# Mutating a nanobody against a Roseobacteraceae Hpt domain

The surface covered by this nanobody was built from helices, with leucines and phenylalanines lying among charged and polar side chains. It belonged to an Hpt domain-containing protein from Roseobacteraceae. All structures and binding changes here came from a computational model rather than from experiments.

Target sequence: MIDWNRVKILRTELGAENFADVVGLFLDEMETELPKLPHADTQSELVDLLHFLKGGALNLGFAEFSELCRDGETKATGHGPQDVNIRQIVASYHQSRACFVDGLDKIDTD

Starting nanobody: QVQLQESGGGLVQAGGSLRLSCAASGYRGTFFIMGWYRQAPGKEREFVAAINIVGRTNYADSVKGRFTISRDNAKNTVYLQMNSLKPEDTAVYYCAAGRDFGGDFDYWGQGTQVTVSS

Predicted structure:
């Protein structure tokens, strides 16, 4: 679900003093855009939203969620928006976020 | 639609300076990485400089010490200060931006011409 090696690489690249702030920024950006998925009016909007969420997911190591965003982007582009399982994508984000937050707390304690 | 728009190009004499700017519009968040590439006629596009979301920079050897990259995250804008310009710096300069630290640039500008005369 979470690629913790990628999370550690991000922490190293940003530095410890910036990591929490940048993580918070990416979570806030994804959470601002995620609720728009069920209401995307056009194929172009849905594709752009999924592409954006994929990028944030890759940065935070949300491996499963990023794959669902990538697959949804591909389906929306090739077959149209009706083939995209929006509910599955949204549910995966929330599961990933919970796992990520719990895992960060353990890393910080350890 | 995300659009990158370069500005600040032009004609300058060797030894002179130019400051390029590139503003992004339509992007939903903050780019992880922004940078500059350039392409001279008949040559492949080459890397010039990049800057990540926390201000860490990387430069091509050919421009180190002469060029300085900076960014304003609140405006999704990247700058290139070019000093001590040489005729070999003549090229179309392209702004680029990427969403993740995987290193790929997702968005590209249309380019701005920089011409350095002797």
């Amino acid at each position: 679900m979470i690629d913790w090696n990628r999370v550690k690489i991000l922490r190293t690249e940003l530095g410890a003093e910036n990591f929490a702030d940048v993580v918070g920024l990416f979570l806030d950006e994804m959470e601002t855009e995620l609720p728009k998925l069920p209401h995307a009016d056009t194929q172009s909007e849905l594709v752009d939203l999924l592409h954006f969420l994929k990028g944030g997911a890759l940065n935070l190591g949300f491996a499963e969620f990023s794959e669902l965003c990538r697959d949804g982007e591909t389906k929306a582009t090739g077959h149209g928006p009706q083939d995209v399982n929006i509910r599955q994508i949204v549910a995966s984000y929330h599961q990933s976020r919970a796992c990520f937050v719990d895992g960060l707390d353990k890393i910080d304690t350890d | 639609q995300v659009q990158l728009q370069e500005s600040g190009g032009g004609l300058v004499q060797a030894g002179g300076s130019l400051r390029l700017s590139c503003a992004a519009s339509g992007y939903r968040g903050t780019f992880f990485i922004m940078g500059w590439y350039r392409q001279a006629p008949g040559k492949e596009r080459e890397f010039v400089a990049a800057i990540n979301i926390v201000g860490r920079t990387n430069y091509a050897d050919s421009v180190k010490g002469r060029f300085t990259i900076s960014r304003d995250n609140a405006k999704n804008t990247v700058y290139l200060q070019m000093n001590s310009l040489k005729p070999e710096d003549t090229a179309v300069y392209y702004c680029a931006a990427g969403r993740d630290f995987g290193g790929d640039f997702d968005y590209w500008g249309q380019g701005t011409q920089v011409t350095v005369s002797s």

Numbering runs sequentially along each chain, without an antibody scheme. All mutations were in the nanobody, and each variant was built on and compared with the parent sequence, meaning the best design up to that point.

## F101V and G102Q

In CDR3, Phe101 packed against target Arg6, Ile9, Leu10 and Asn59, with a backbone hydrogen bond to Asn59. Gly102 only grazed Arg6. Predicted affinity was essentially unchanged, and the parent sequence stayed. Val101 rested against target Glu13 and Gln102 found no lasting partner, suggesting that the ring was dispensable despite its contacts.

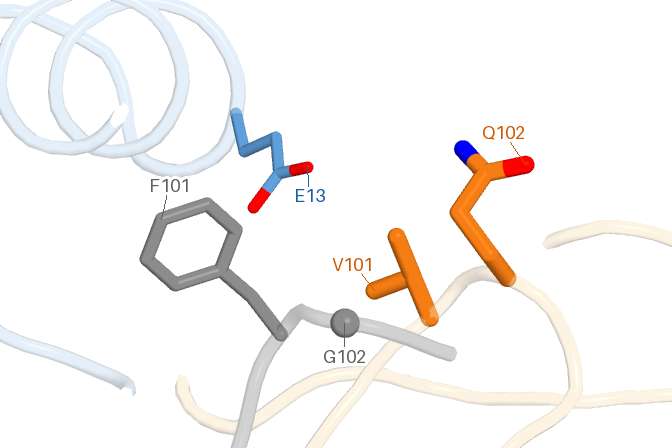
F101V and G102Q near target Glu13, with the old binder laid onto the new pose, old side chains gray, new ones orange and target residues blue. Dashes in these pictures mark polar contacts in a single prediction; the text counts only contacts that most of the models share.

## T30F and G102Q

Thr30 in CDR1 touched target Leu25 and hydrogen-bonded to Glu29 through both backbone and side chain, while Gly102 skimmed Arg6. The pair was predicted to weaken binding. Gln102 hydrogen-bonded to target Arg6, but Phe30 kept only the backbone bond to Glu29, and binder Arg28 lost its salt bridge to target Glu45. Replacing the hydroxyl with a bulky ring may have outweighed the gains.

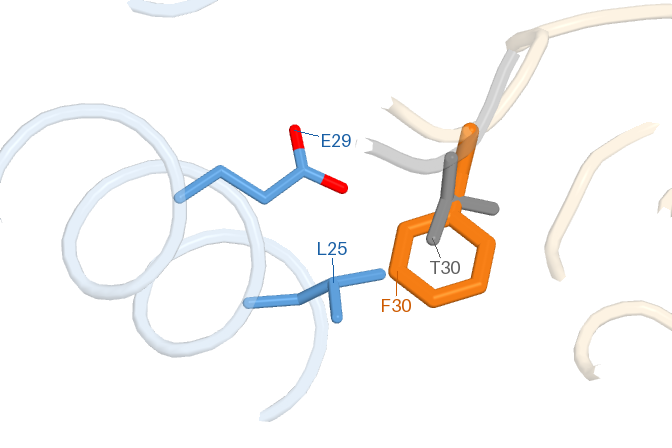
T30F beside target Leu25 and Glu29.

## Y27M and F32N

Within CDR1, Tyr27 lay against target Phe52, and Phe32 against Leu10, Leu14 and Phe26. Predicted affinity fell sharply, and the model could not place the nanobody reliably. Polar asparagine was probably a poor match for that hydrophobic patch, though Y27M may have contributed.

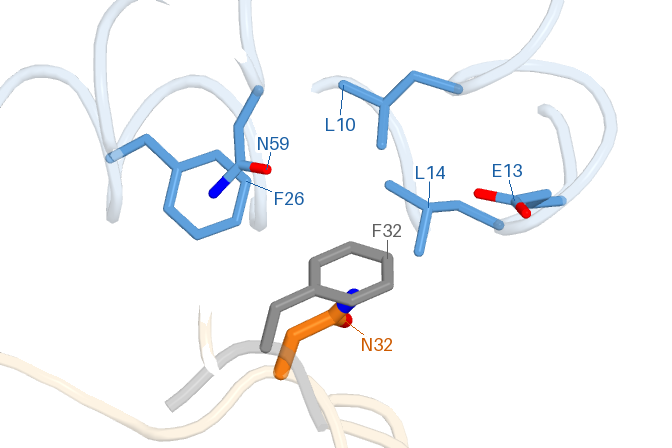
F32N with target Leu10, Glu13, Leu14, Phe26 and Asn59.

## Y27M, I53M and V54W

Tyr27 contacted target Phe52. In CDR2, Ile53 covered target Val22 and Phe26, and Val54 met Leu14 and Asn18. These mutations were predicted to destabilize the complex severely, leaving no dependable pose. Tryptophan may have been too large for the valine's place, but its effect was not isolated.

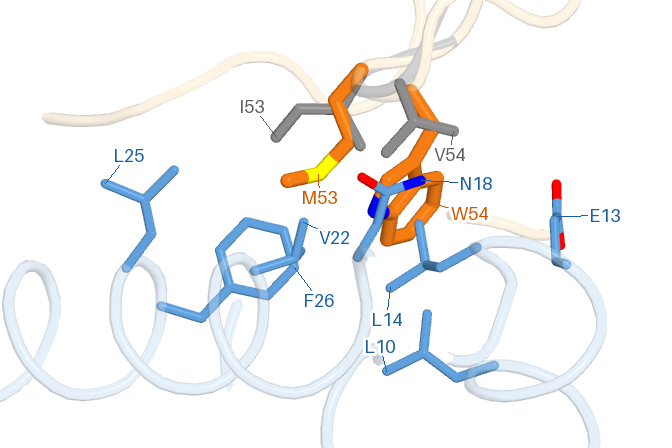
V54W and I53M laid onto the earlier design's pose, near target Leu14, Asn18, Val22 and Phe26.

## D100Y and G102L

Both CDR3 residues made only glancing contact, Asp100 with target Leu58 and Asn59, and Gly102 with Arg6. Predicted affinity rose, and this variant became the parent sequence. Tyr100 packed against all three target residues and hydrogen-bonded to Arg6, while Leu102 also leaned on Arg6. Together they probably buried surface that had been loosely covered.

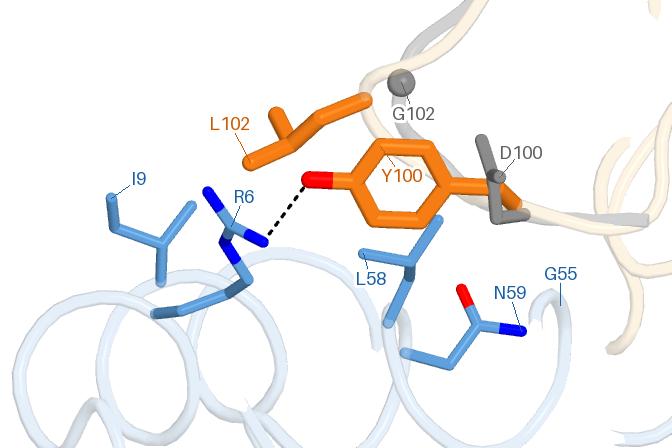
D100Y and G102L near target Arg6, Leu58 and Asn59.

## I53P, R56N and Y100F

Ile53 sat on target Val22 and Phe26, Arg56 in CDR2 hydrogen-bonded to the backbone of Thr12 and Glu13, and Tyr100 bonded to Arg6. The model predicted much weaker binding and gave no trustworthy arrangement. Proline may have distorted CDR2, although the other mutations also removed hydrogen-bonding groups.

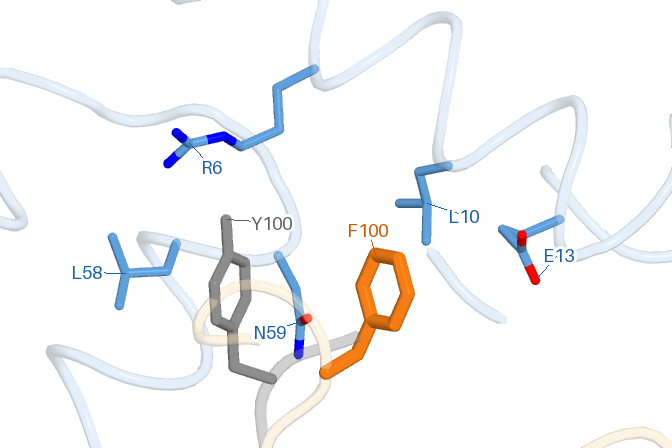
Y100F laid onto the earlier design's pose, near target Arg6, Leu58 and Asn59.

## R28G and L102V

Arg28 in CDR1 formed salt bridges with target Glu33 and Glu45 and lay along Leu49 and Phe52, close to the like-charged Lys36. Leu102 touched target Arg6. Shortening both was predicted to destabilize the complex. Gly28 merely brushed Phe52 and Val102 had no stable contact, so lost charge pairing and lost packing were both plausible causes.

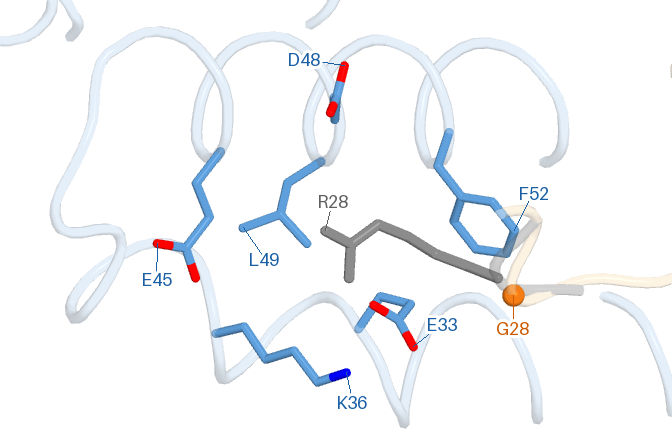
R28G with target Glu33, Lys36, Glu45, Asp48, Leu49 and Phe52.

## G29H, N52S and Y100L

Gly29 in CDR1 lightly touched target Glu29 and Phe52, Asn52 in CDR2 grazed Glu13, and Tyr100 engaged Arg6, Leu58 and Asn59. A steep fall in affinity was predicted, with no reliable pose. The old contacts did little to explain its size, though CDR1 may have needed glycine's compactness or flexibility.

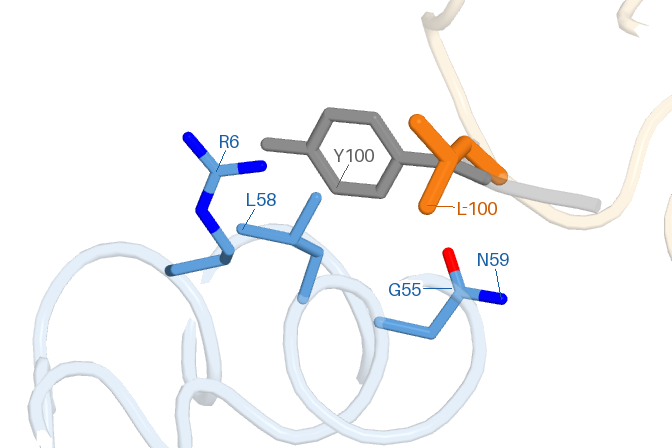
Y100L near target Arg6, Gly55, Leu58 and Asn59.

## R56W and L102Y

Arg56 bonded to the target backbone at Thr12 and Glu13, and Leu102 rested on Arg6. This combination was predicted to weaken binding. Trp56 traded the backbone bonds for packing on target Leu14, while Tyr102 kept contact with Arg6 and added a hydrogen bond. The contacts offered no clear explanation, although either ring may have been too bulky.

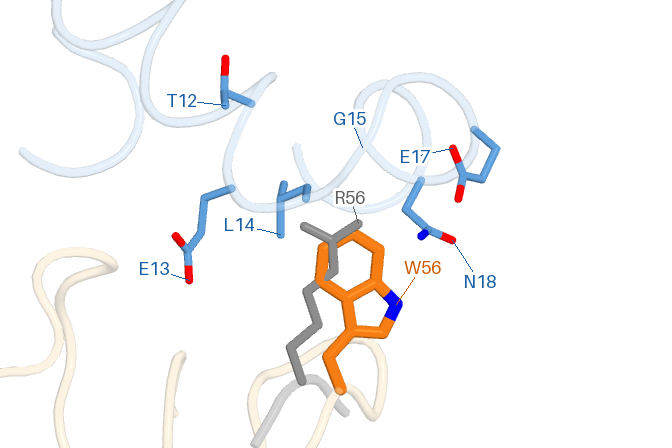
R56W near target Thr12, Glu13 and Leu14.

## R56I, R99Y and Y100D

Arg56 held the target backbone at Thr12 and Glu13. Arg99 in CDR3 hydrogen-bonded to target His51 and, through its backbone, Asn59, while Tyr100 bonded to Arg6. The three mutations were predicted to stabilize the complex and were carried forward.

Ile56 hardly reached the target. Tyr99 packed on target Phe52 and kept the Asn59 bond, and the restored Asp100 formed a salt bridge with Arg6. Binder Asp106 and Gln1 gained hydrogen bonds to target His51 and Ser44, respectively, while binder Tyr27 left Phe52. Aromatic packing and charge pairing may both have helped, and evidently neither Arg56 nor Tyr100 was indispensable.

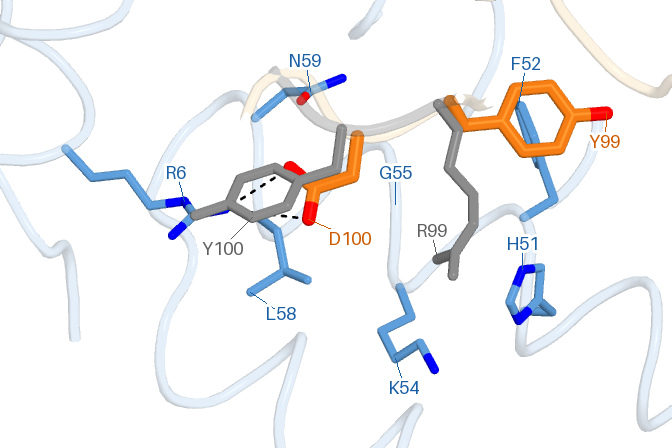
R99Y and Y100D near target Arg6, His51, Phe52, Leu58 and Asn59.

## R28H and T30H

Arg28 now paired with target Glu33 and Asp48, and Thr30 hydrogen-bonded to Glu29. With histidine at both positions, predicted affinity fell. His30 preserved the Glu29 bonds, but His28 offered packing and a hydrogen bond to Glu33 in place of salt bridges. A shorter, mostly neutral side chain probably suited this acidic patch less well. Binder Ile53 also lost contact with target Phe26.

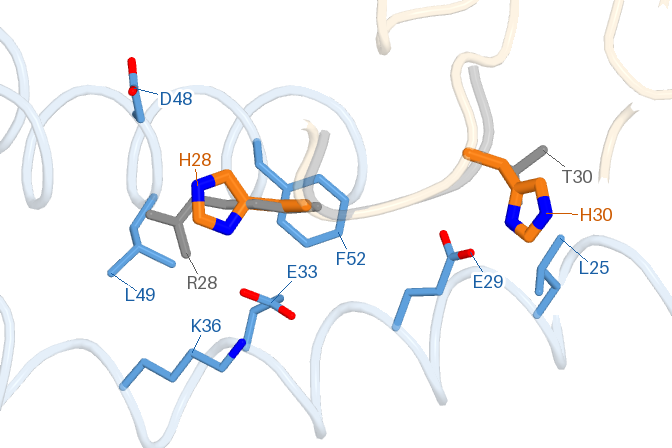
R28H and T30H near target Leu25, Glu29, Glu33, Asp48 and Phe52.

## R28K and G29L

Arg28 bridged target Glu33 and Asp48, while Gly29 skimmed Glu29 and Phe52. The pair was predicted to weaken binding greatly, and no credible pose emerged. Since lysine kept the positive charge, the likely problem was crowding by leucine, loss of arginine's broad hydrogen-bonding tip, or both.

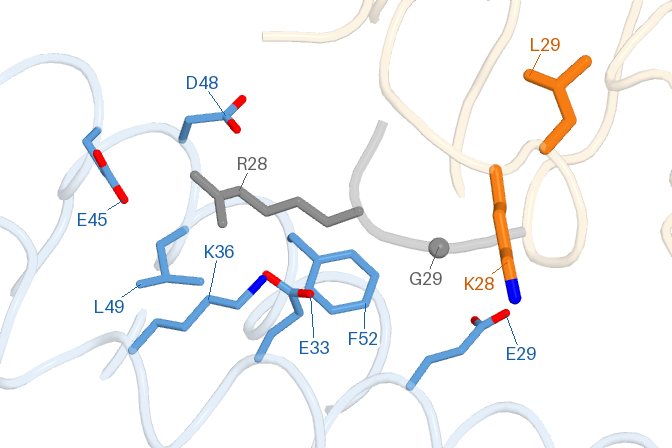
R28K and G29L laid onto the earlier design's pose, near target Glu29, Glu33, Asp48 and Phe52.

## G98A and F101G

Gly98 in CDR3 had no persistent target contact, whereas Phe101 packed on target Arg6, Ile9, Leu10 and Asn59. The changes were predicted to strengthen binding, giving a new parent sequence.

Ala98 stayed off the target, and Gly101 kept just the backbone bond to Asn59. Binder Phe32, Asp100 and Leu102 gained packing on target Asn59, Gly55 and Leu58, respectively, although the Asp100 salt bridge disappeared. Removing the ring may have let neighbouring residues settle closer, or alanine may have steadied the loop.

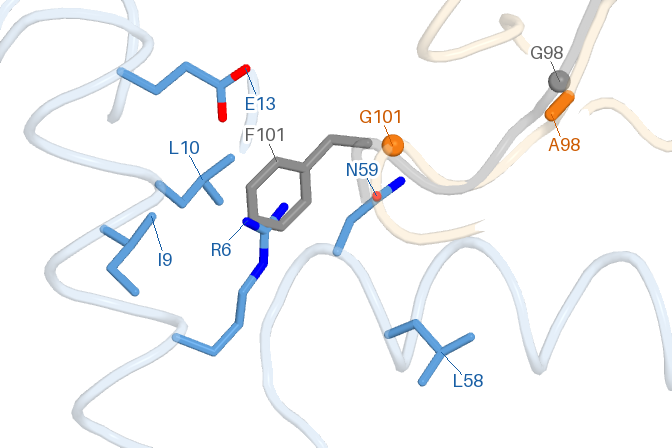
F101G and G98A with target Arg6, Ile9, Leu10, Leu58 and Asn59.

## F32I and Y99L

Phe32 spanned target Leu10, Leu14, Phe26 and Asn59, and Tyr99 lay on Phe52. Predicted affinity dropped steeply. Ile32 no longer reached either leucine, Leu99 packed on target His51 instead of Phe52, and binder Asp106 lost its hold on His51. Hydrophobicity alone seemed insufficient without the reach and shape of the rings.

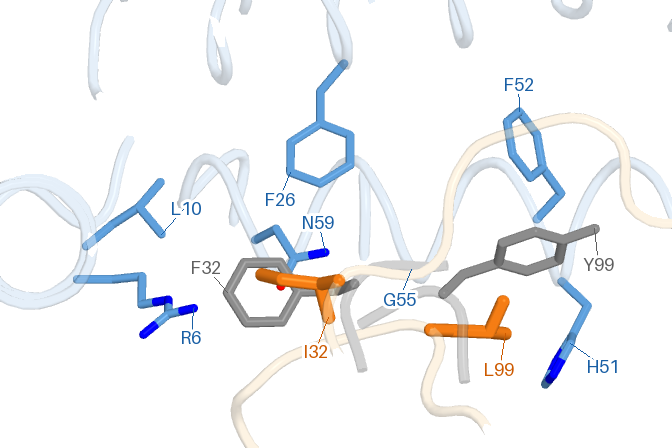
F32I and Y99L near target Leu10, Phe26, His51, Phe52 and Asn59.

## F32E and D106N

Phe32 covered the target's hydrophobic patch, and Asp106 in CDR3 hydrogen-bonded to target His51. The model predicted a strongly destabilized complex and could not settle on a pose. Burying a carboxylate among leucines would be costly, though neutralizing Asp106 may also have mattered.

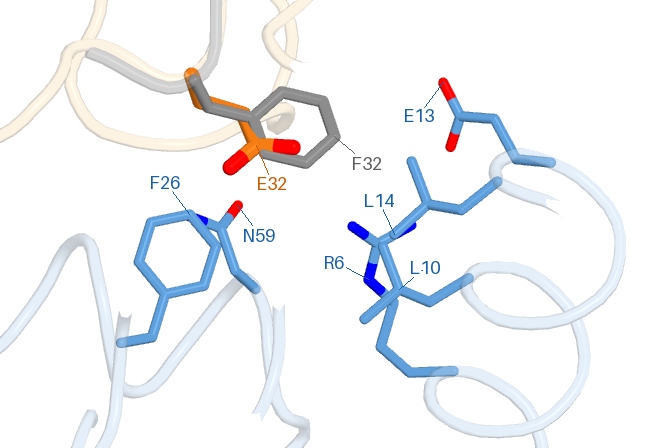
F32E laid onto the earlier design's pose, near target Leu10, Leu14 and Phe26.

## G29F and Y99W

Gly29 grazed target Glu29 and Phe52, while Tyr99 packed on Phe52 and bonded to Asn59 through its backbone. Enlarging both was predicted to weaken binding drastically, with no convincing placement. The bigger side chains may have competed for space around target Phe52.

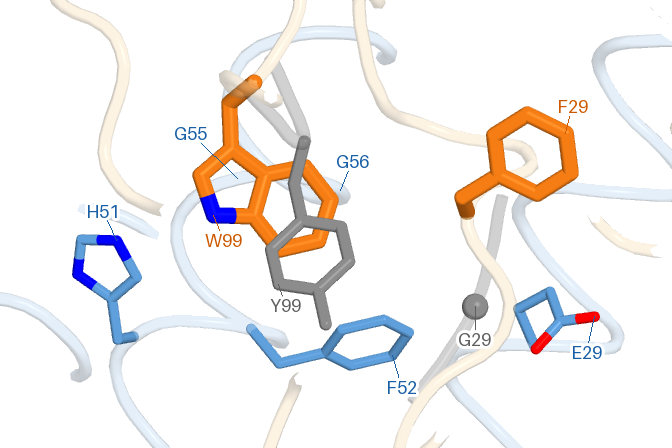
Y99W and G29F near target Glu29, His51 and Phe52.

## What the predictions favor

The best design carried R56I, G98A, R99Y, F101G and G102L. Its interface was modelled with confidence, and its predicted binding was far stronger than that of the starting nanobody.

Final sequence: QVQLQESGGGLVQAGGSLRLSCAASGYRGTFFIMGWYRQAPGKEREFVAAINIVGITNYADSVKGRFTISRDNAKNTVYLQMNSLKPEDTAVYYCAAAYDGLGDFDYWGQGTQVTVSS

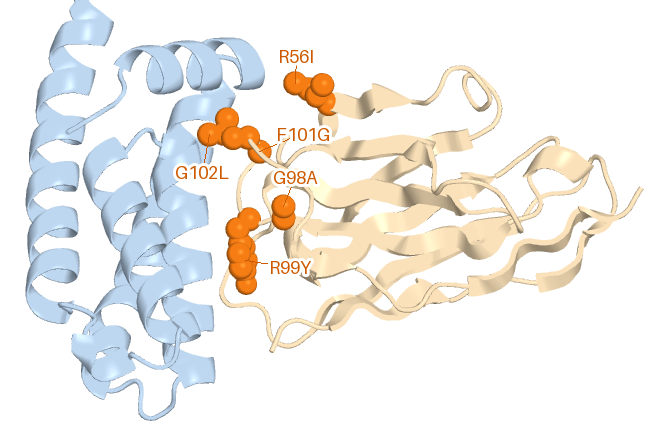
The whole final complex, with the target pale blue, the binder pale orange and side chains that differ from the start as orange spheres.

Because mutations always came in groups, preferences at single positions remain inferences. The predictions favored an aromatic Phe32 over target Leu10, Leu14 and Phe26, with branched, hydrophobic Ile53 and Val54 alongside. They also favored a long, positive Arg28 reaching target Glu33, Glu45 and Asp48, and a small, polar Thr30 at target Glu29.

In CDR3, the preferred arrangement put Tyr99 on target Phe52, Leu102 on Arg6 and Leu58, and Asp106 at His51. Binder positions 99 and 101 hydrogen-bonded to target Asn59 through their backbones, and position 101 needed no side chain.

The predictions argued against polar or smaller replacements for binder Phe32, giving up Arg28, and adding bulk at Gly29. Variants with tryptophan or proline in CDR2 also fared poorly. Overall, this target appeared to reward matched shape and charge more than larger side chains.